The binder covered a two-part surface on a RING-type E3 ubiquitin transferase from Enterobacteriaceae. One part was a row of strands and loops bearing aromatic, aliphatic and charged side chains, and the other was a group of helices with a largely hydrophobic face. All structures and binding effects described here were computed, and none was measured.

Target sequence: MSLEYINVSDNHLFALPELPASLEYINVSDNHLSVLPRLPMSLELLDAARNALEVIPDFPERDDHIIRIFWLNQNRITAIPESILGLSSDSVVNLRENQLSPRIMQTLLQQTAQPDYHGPRIYFSMSDGQQNTLHRPLADAVTAWFPENKQSDVSQIWHAFEHEEHANTFSAFLDRLSDTVSARNTSGFREQVAAWLGKLSASAELRQQSFAIAADAN

Starting design, a 91-residue minibinder: MSEEEEKKERLRELAKRFLEEIKEKYGDRKVYKYIIEELEEKIEDFLEAVEKGENYYKAFGRFFGYALDIVEDLPGAEDILFEIFFEALSN

Structure prediction before any mutation:
Amino acid sequence: MSLEYINVSDNHLFALPELPASLEYINVSDNHLSVLPRLPMSLELLDAARNALEVIPDFPERDDHIIRIFWLNQNRITAIPESILGLSSDSVVNLRENQLSPRIMQTLLQQTAQPDYHGPRIYFSMSDGQQNTLHRPLADAVTAWFPENKQSDVSQIWHAFEHEEHANTFSAFLDRLSDTVSARNTSGFREQVAAWLGKLSASAELRQQSFAIAADAN
Amino acid sequence: MSEEEEKKERLRELAKRFLEEIKEKYGDRKVYKYIIEELEEKIEDFLEAVEKGENYYKAFGRFFGYALDIVEDLPGAEDILFEIFFEALSN
């Protein structure tokens, strides 16, 4: 029997041994790793989020029959090996909330925007989104979902709620929603969110429930 | 059934429906099975927390936060997640 699955998340690990060549899944999230061992060719999913990684090893060579998913978010990564672009088109690399320079991020944007690009989906913080702790006022976050001609009325209503419990975290949650694929690409989604926000303004009970849910969702 | 118990049962059914739809749509690829197994554990944690008397809004929010991160890696799954989200928050 070969070892294909390892989960040691939420421990106090500072290092990993050499990974089995048969390994397909490993979860080492929420540890203190500063380095990863070589990634085996069989590896399909790595969750290494919320560690202290500064560098990452080369990604496994491209195999169009293998979808690979790498969660490397919330580390200290400053540089990315060129091998990242060699992953298959259905593969995913999450690099949000690292320490990538604006130059590196802009280079990735240019490379992944090419019409003949056939590499992975790579997620990272945009330069204008580098403020990961910014809590804009609730009314501002809400009005962004509404047509310009309704924004003044909506802002006035929602200003009254800015002191409610969890208002700041709800503002952050709305900003997170605006970054979703659904918010950018799904017809009718923005209208659905606006309608939901309208219901929240009309019901304190529903609003307080939604604020509480959103606070724990972040 | 009390109004509070109806709300608890509604959230349980929405979380179970989400898992079932994800399993149906993504269960054929091995990489997605690992993600589905992790999601199943989070749903079991949510169900257990509610049974043990945790505030069900807090428990559901925690589950939703994990699910929101996961759906980025499952093309088309955001629609399924947001459908149950808006159902959970409508009255």

In the starting model, binder helix 2 lay across the strands, near the target's Tyr25, Leu45, Ile69 and Trp71. Helices 3 and 4 met the helical face, which included the target's Phe173, Phe189, Trp196 and Ile213. Each mutation was made in the binder and compared with the running best, initially the starting design.

## Mutant F85H

F85H was annotated as affinity-reducing in the prediction. In binder helix 4, Phe85 had packed against the target's Phe173 and Trp196, whereas histidine kept only Phe173. The smaller, more polar ring probably suited this aromatic patch less well, and new salt bridges to the target's Arg176 did not compensate. Phe85 was kept.

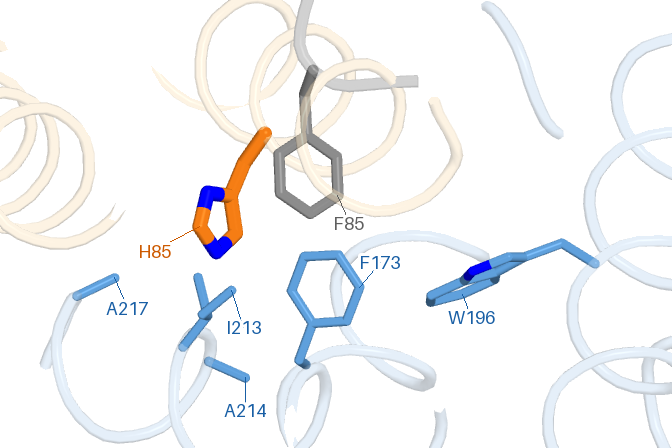
F85H with the target's Phe173, Trp196 and Ile213, showing the old side chain in gray, the new one in orange and target residues in blue. Only one of the repeated predictions is pictured each time, with dashes for its possible hydrogen bonds; the text counts only contacts that most of the models share.

## Mutant E72W

Turning to E72W, the mutation was predicted to help binding greatly. Glu72, in the binder loop after helix 3, had formed a salt bridge with the target's Arg96. Tryptophan instead packed against the target's Tyr123 and Val181 and made a backbone hydrogen bond to Arg121. Burying a large ring between strand and helix was probably worth more than the ion pair. This mutant became the running best.

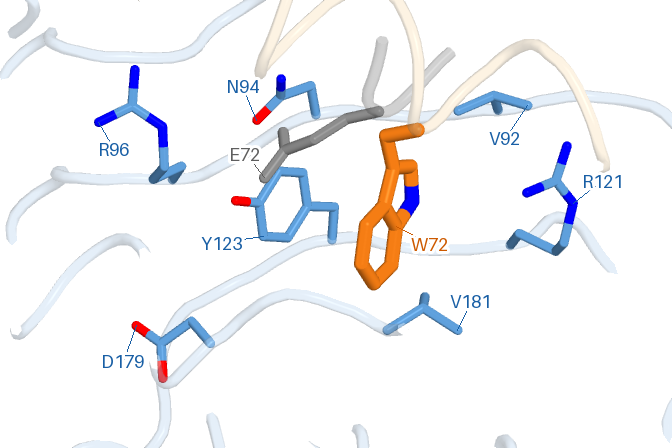
E72W with the target's Arg96, Arg121, Tyr123 and Val181.

## Mutant D73S

With D73S, predicted affinity diminished sharply versus the running best. Asp73, in the same binder loop, had hydrogen-bonded to the target's Trp71 and packed against it and Val92. Serine kept the hydrogen bond but packed against Ile69 instead, and binder Glu38 lost several packing contacts. The hydrogen bond alone was apparently no substitute for aspartate's size and charge, and Asp73 stayed.

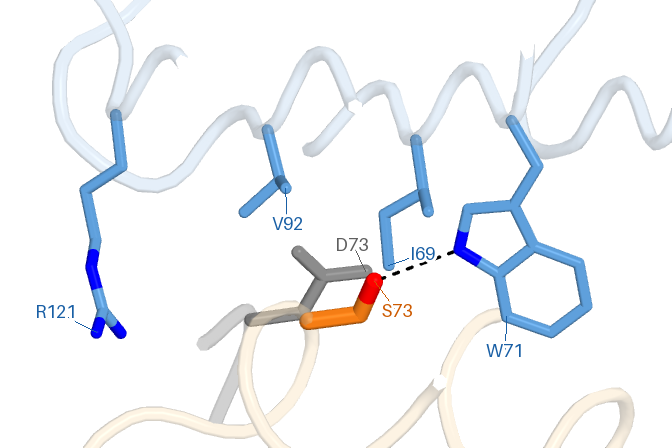
D73S with the target's Ile69, Trp71, Val92 and Arg121.

## Mutant I35M

The computed annotation for I35M was affinity-enhancing. In binder helix 2, Ile35 had touched the target's Leu45 and Trp71. Methionine touched only Trp71, but binder Tyr32 gained packing against the target's Ile67 and Ile69. A flexible, unbranched side chain may have let the helix settle more favorably on the strands. The mutant, carrying both E72W and I35M, became the running best.

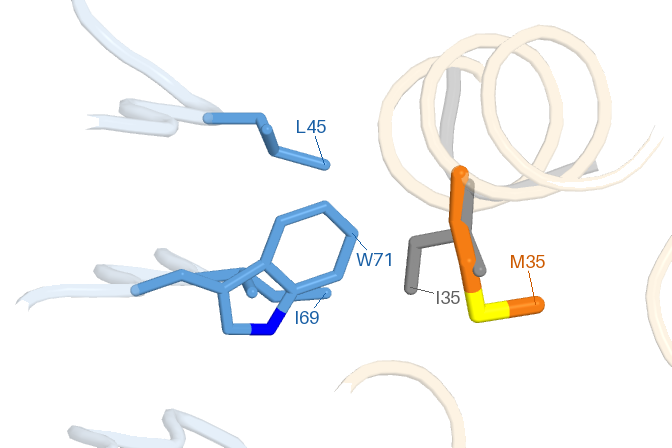
I35M with the target's Leu45, Ile69 and Trp71.

## Mutant K42E

As for K42E, it was expected to hurt binding. Lys42 in binder helix 2 had sat near the like-charged Arg50 of the target, but glutamate formed no salt bridge there, nor any other stable contact. Binder Arg62 also lost its packing against the target's Asp216. The local contacts did not explain the decline, and Lys42 was retained.

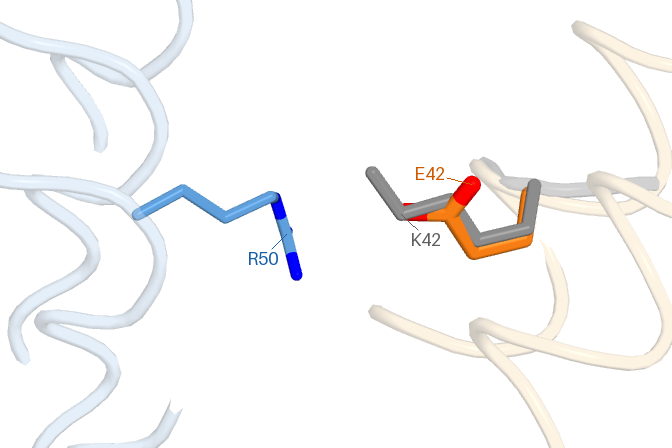
K42E with the target's Arg50.

## Mutant Y34W

Y34W left modelled affinity far below that of the running best. Tyr34 in binder helix 2 had packed against the target's Tyr5, Glu24, Tyr25 and Leu45 and hydrogen-bonded to Glu24. Tryptophan kept only Tyr5 and Leu45, the binder shifted on the target, and binder Met35 lost the target's Trp71. The larger ring probably did not fit the site that tyrosine had occupied, and it was not adopted.

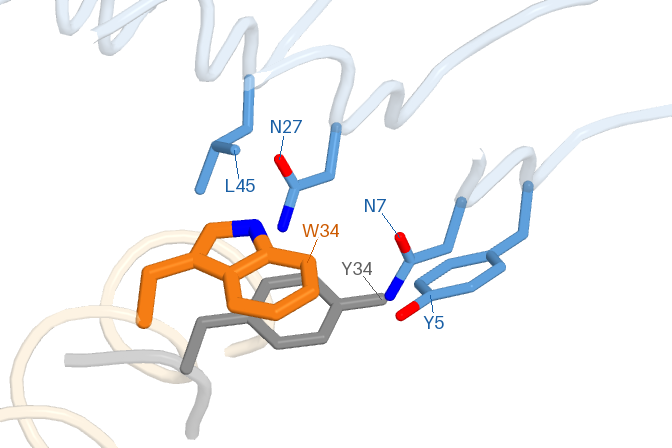
Y34W with the target's Tyr5, Asn7, Asn27 and Leu45, with the old binder laid onto the new pose.

## Mutant L74F

L74F was classed as strongly affinity-reducing in the model. Leu74, in the binder loop before helix 4, had made no lasting target contact, and phenylalanine only grazed the target's Ile69 and Val92. Binder Val31, Tyr32 and Glu37 each lost a contact. The added bulk may have disturbed the binder's own packing while offering the target little. Leu74 remained.

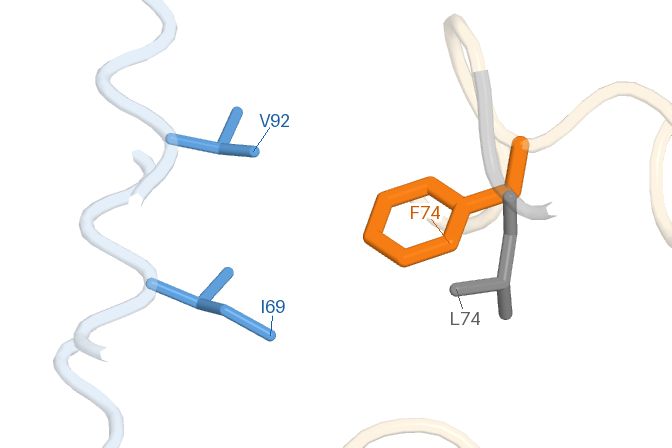
L74F with the target's Ile69 and Val92.

## Mutant W72E

In the case of W72E, the prediction was much weaker binding. Binder Trp72 had by then packed against the target's Val92, Arg121, Ile122, Tyr123 and Val181. Glutamate restored the salt bridge to Arg96 but, of those partners, kept only Tyr123. This reversal supported the value of a large ring here with Met35 also present, and Trp72 was kept.

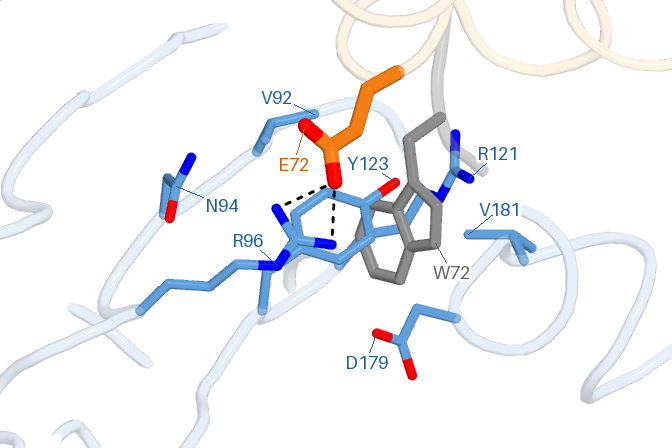
W72E with the target's Val92, Arg96, Arg121, Tyr123 and Val181.

## Mutant F60K

Under F60K, computed affinity fell far short of the running best. Phe60 in binder helix 3 had only brushed the target's Ile213, yet with lysine the complex could not be modelled reliably. The ring may have served mainly the binder's hydrophobic core, where a polar side chain would be costly. The mutation was discarded.

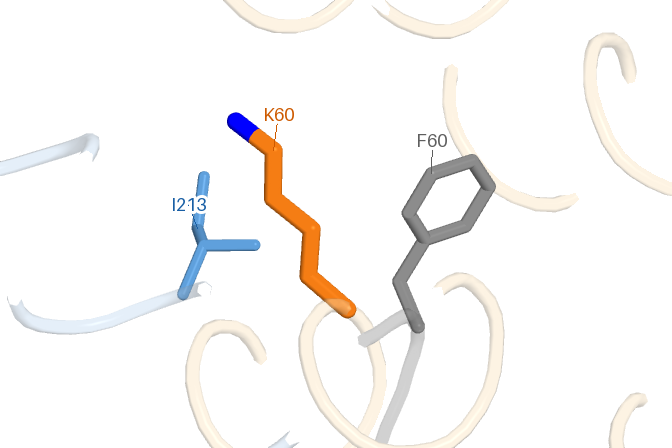
F60K with the target's Ile213.

## Mutant D79E

The prediction marked D79E as essentially affinity-neutral. Asp79 in binder helix 4 had made only marginal contact with the target's Ser182 and Thr186, and glutamate held no persistent contact. Lengthening an acid at the edge of the interface apparently mattered little. The running best kept Asp79.

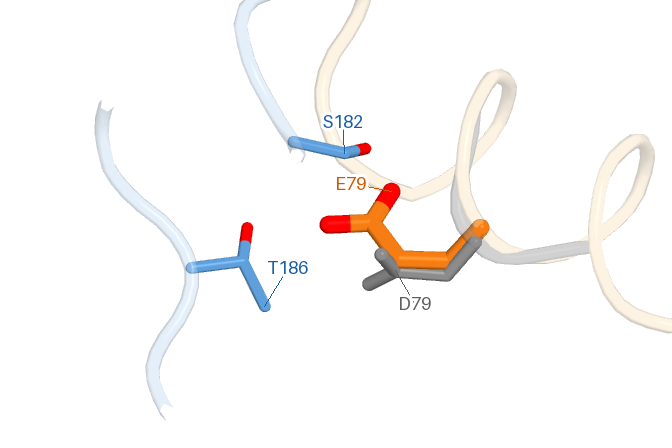
D79E with the target's Ser182 and Thr186.

## Mutant M35V

Turning to M35V, the mutation was expected to hurt binding severely. Binder Met35 had packed against the target's Trp71. Valine touched both Leu45 and Trp71, as isoleucine had, while binder Val31, Tyr32 and Glu37 lost contacts. Both branched residues thus fared worse than methionine despite the extra partner, suggesting that reach and flexibility mattered more. Met35 stayed.

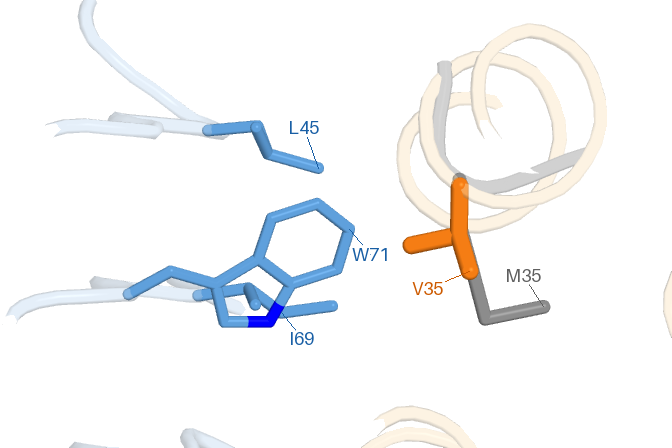
M35V with the target's Leu45, Ile69 and Trp71.

## Mutant E38Q

With E38Q, predicted affinity dropped steeply from the running best. Glu38 in binder helix 2 had hydrogen-bonded to the target's Tyr25 and Asn27 and packed against Tyr25, Asp47 and Trp71. Glutamine merely grazed Trp71, and binder Tyr34 lost its hold on the target's Tyr5 and Glu24. The carboxylate's hydrogen bonds seemed to outweigh any repulsion from Asp47, and Glu38 was retained.

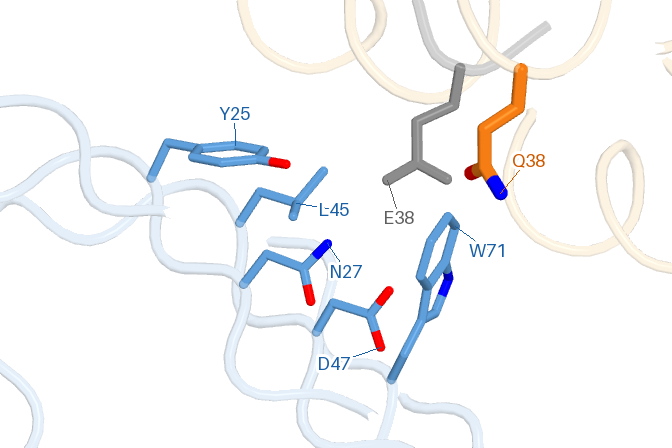
E38Q with the target's Tyr25, Asn27, Asp47 and Trp71.

## Mutant G65I

The modelled annotation for G65I was strongly affinity-reducing. Gly65 in binder helix 3 had made a backbone hydrogen bond to the target's Arg176. Isoleucine lost that bond and packed against the target's Phe173, while binder Tyr32 and Tyr34 lost contacts on the strands. A bulky side chain probably prevented the close approach that glycine allowed. Gly65 was kept.

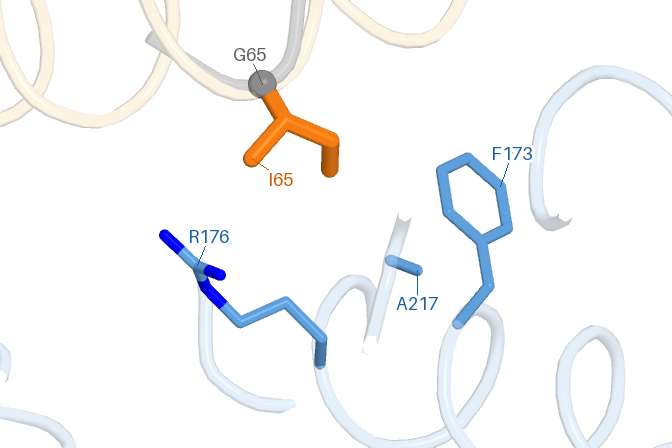
G65I with the target's Phe173, Arg176 and Ala217.

## Mutant G61V

As for G61V, it was predicted to impair binding greatly. Gly61, one turn earlier in binder helix 3, had lightly touched the target's Ile213, Asp216 and Ala217. With valine, no dependable binding arrangement emerged. The helix probably passed too near the target to leave room for a branched side chain, and the mutation was dropped.

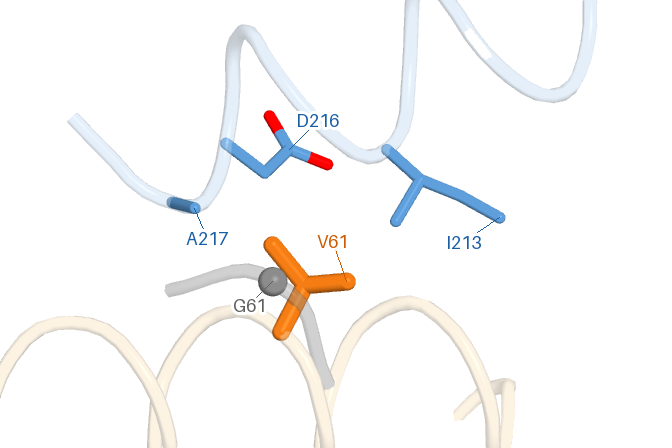
G61V with the target's Ile213, Asp216 and Ala217.

## Mutant E37P

E37P left computed affinity far lower than in the running best. Glu37 in binder helix 2 had hydrogen-bonded to the target's Tyr5, whereas proline made no stable contact, and binder Tyr32 and Tyr34 also lost packing. Proline lacks the backbone amide hydrogen that a helix relies on, so distortion may have added to the cost of the lost bond. Glu37 remained.

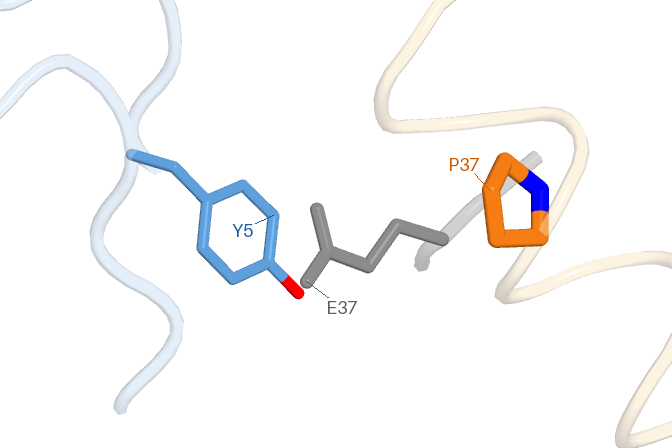
E37P with the target's Tyr5.

## Mutant F60Q

F60Q was annotated as strongly affinity-reducing by the prediction. Glutamine packed against the target's Ile213, which binder Phe60 had only skimmed, but binder Lys7, Val31 and Tyr34 lost contacts elsewhere. Together with F60K, this suggested that a hydrophobic residue was needed to support the binder's fold, whether or not the replacement was charged. Phe60 stayed.

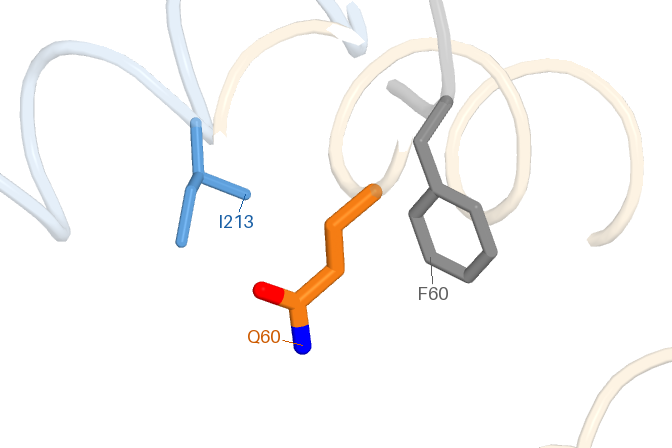
F60Q with the target's Ile213.

## Mutant E38D

In the case of E38D, binding was predicted to suffer badly. Aspartate preserved the charge of binder Glu38 but held none of its contacts with the target's Tyr25, Asn27, Asp47 and Trp71, probably because it was one methylene too short. Since glutamine had also fared poorly, the position appeared to need both length and a carboxylate. Glu38 was kept.

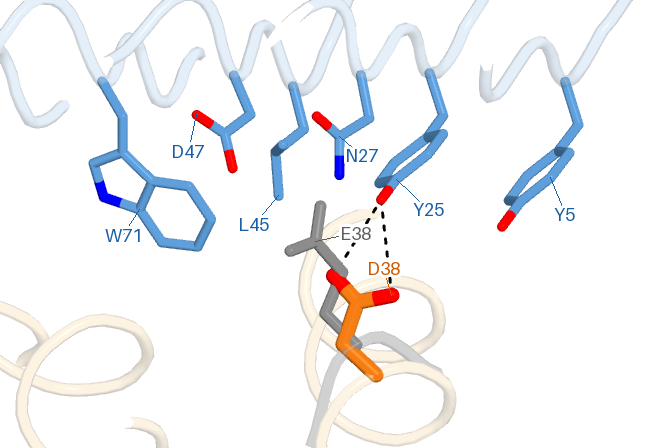
E38D with the target's Tyr25, Asn27, Asp47 and Trp71.

## Mutant Y34F

With Y34F, modelled affinity diminished greatly versus the running best. Phenylalanine kept the packing of binder Tyr34 against the target's Tyr25 and Leu45 but lost Tyr5 and Glu24, including the hydrogen bond. Binder Glu37 and Glu38 each lost a hydrogen bond too. Tryptophan had also lost the bond to Glu24, so the hydroxyl probably helped position this stretch of helix. Tyr34 was retained.

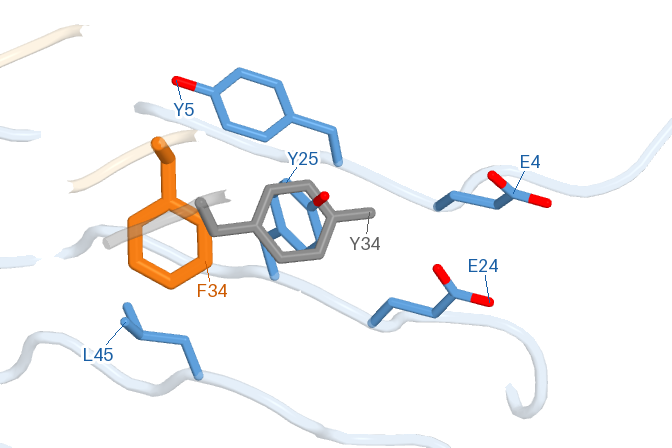
Y34F with the target's Tyr5, Glu24, Tyr25 and Leu45.

## Overall best design and target preferences

The overall best design carried E72W and I35M. It was predicted to bind far better than the starting design, and its interface was modelled with confidence.

Final sequence: MSEEEEKKERLRELAKRFLEEIKEKYGDRKVYKYMIEELEEKIEDFLEAVEKGENYYKAFGRFFGYALDIVWDLPGAEDILFEIFFEALSN

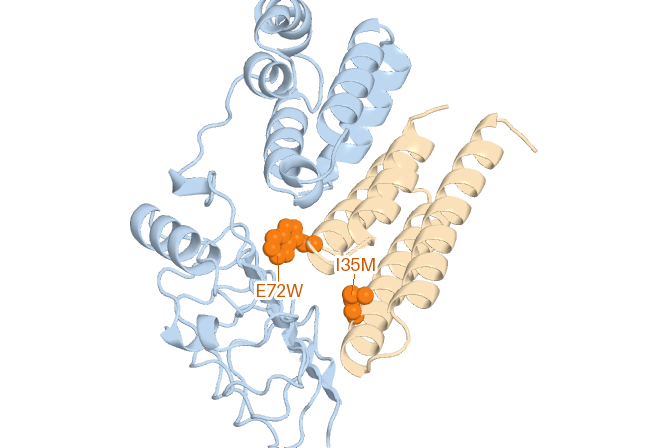
The whole final complex, with the target in pale blue, the binder in pale orange and the side chains that differ from the start as orange spheres.

On the strands, the predictions favored binder Tyr34 for its ring and its hydrogen bond to the target's Glu24, flexible Met35 against the target's Trp71, and Glu38 reaching the target's Tyr25 and Asn27. Between strands and helices, they favored a large aromatic at binder position 72, against the target's Tyr123 and Val181. Beside it they preferred Asp73, which in the final model formed a salt bridge with the target's Arg121.

On the helical face, the predictions favored glycine at binder positions 61 and 65 and phenylalanine at position 85, against the target's Phe173 and Trp196. Binder Phe82, Phe86 and Leu89 extended this hydrophobic contact but were not varied.

The predictions disfavored branched side chains at binder positions 35, 61 and 65, polar replacements for Phe60 or Phe85, extra bulk at 74, proline at 37 and charge reversal at 42. Even conservative substitutions of Tyr34 and Glu38 carried large predicted costs, whereas the peripheral position 79 accepted either acid.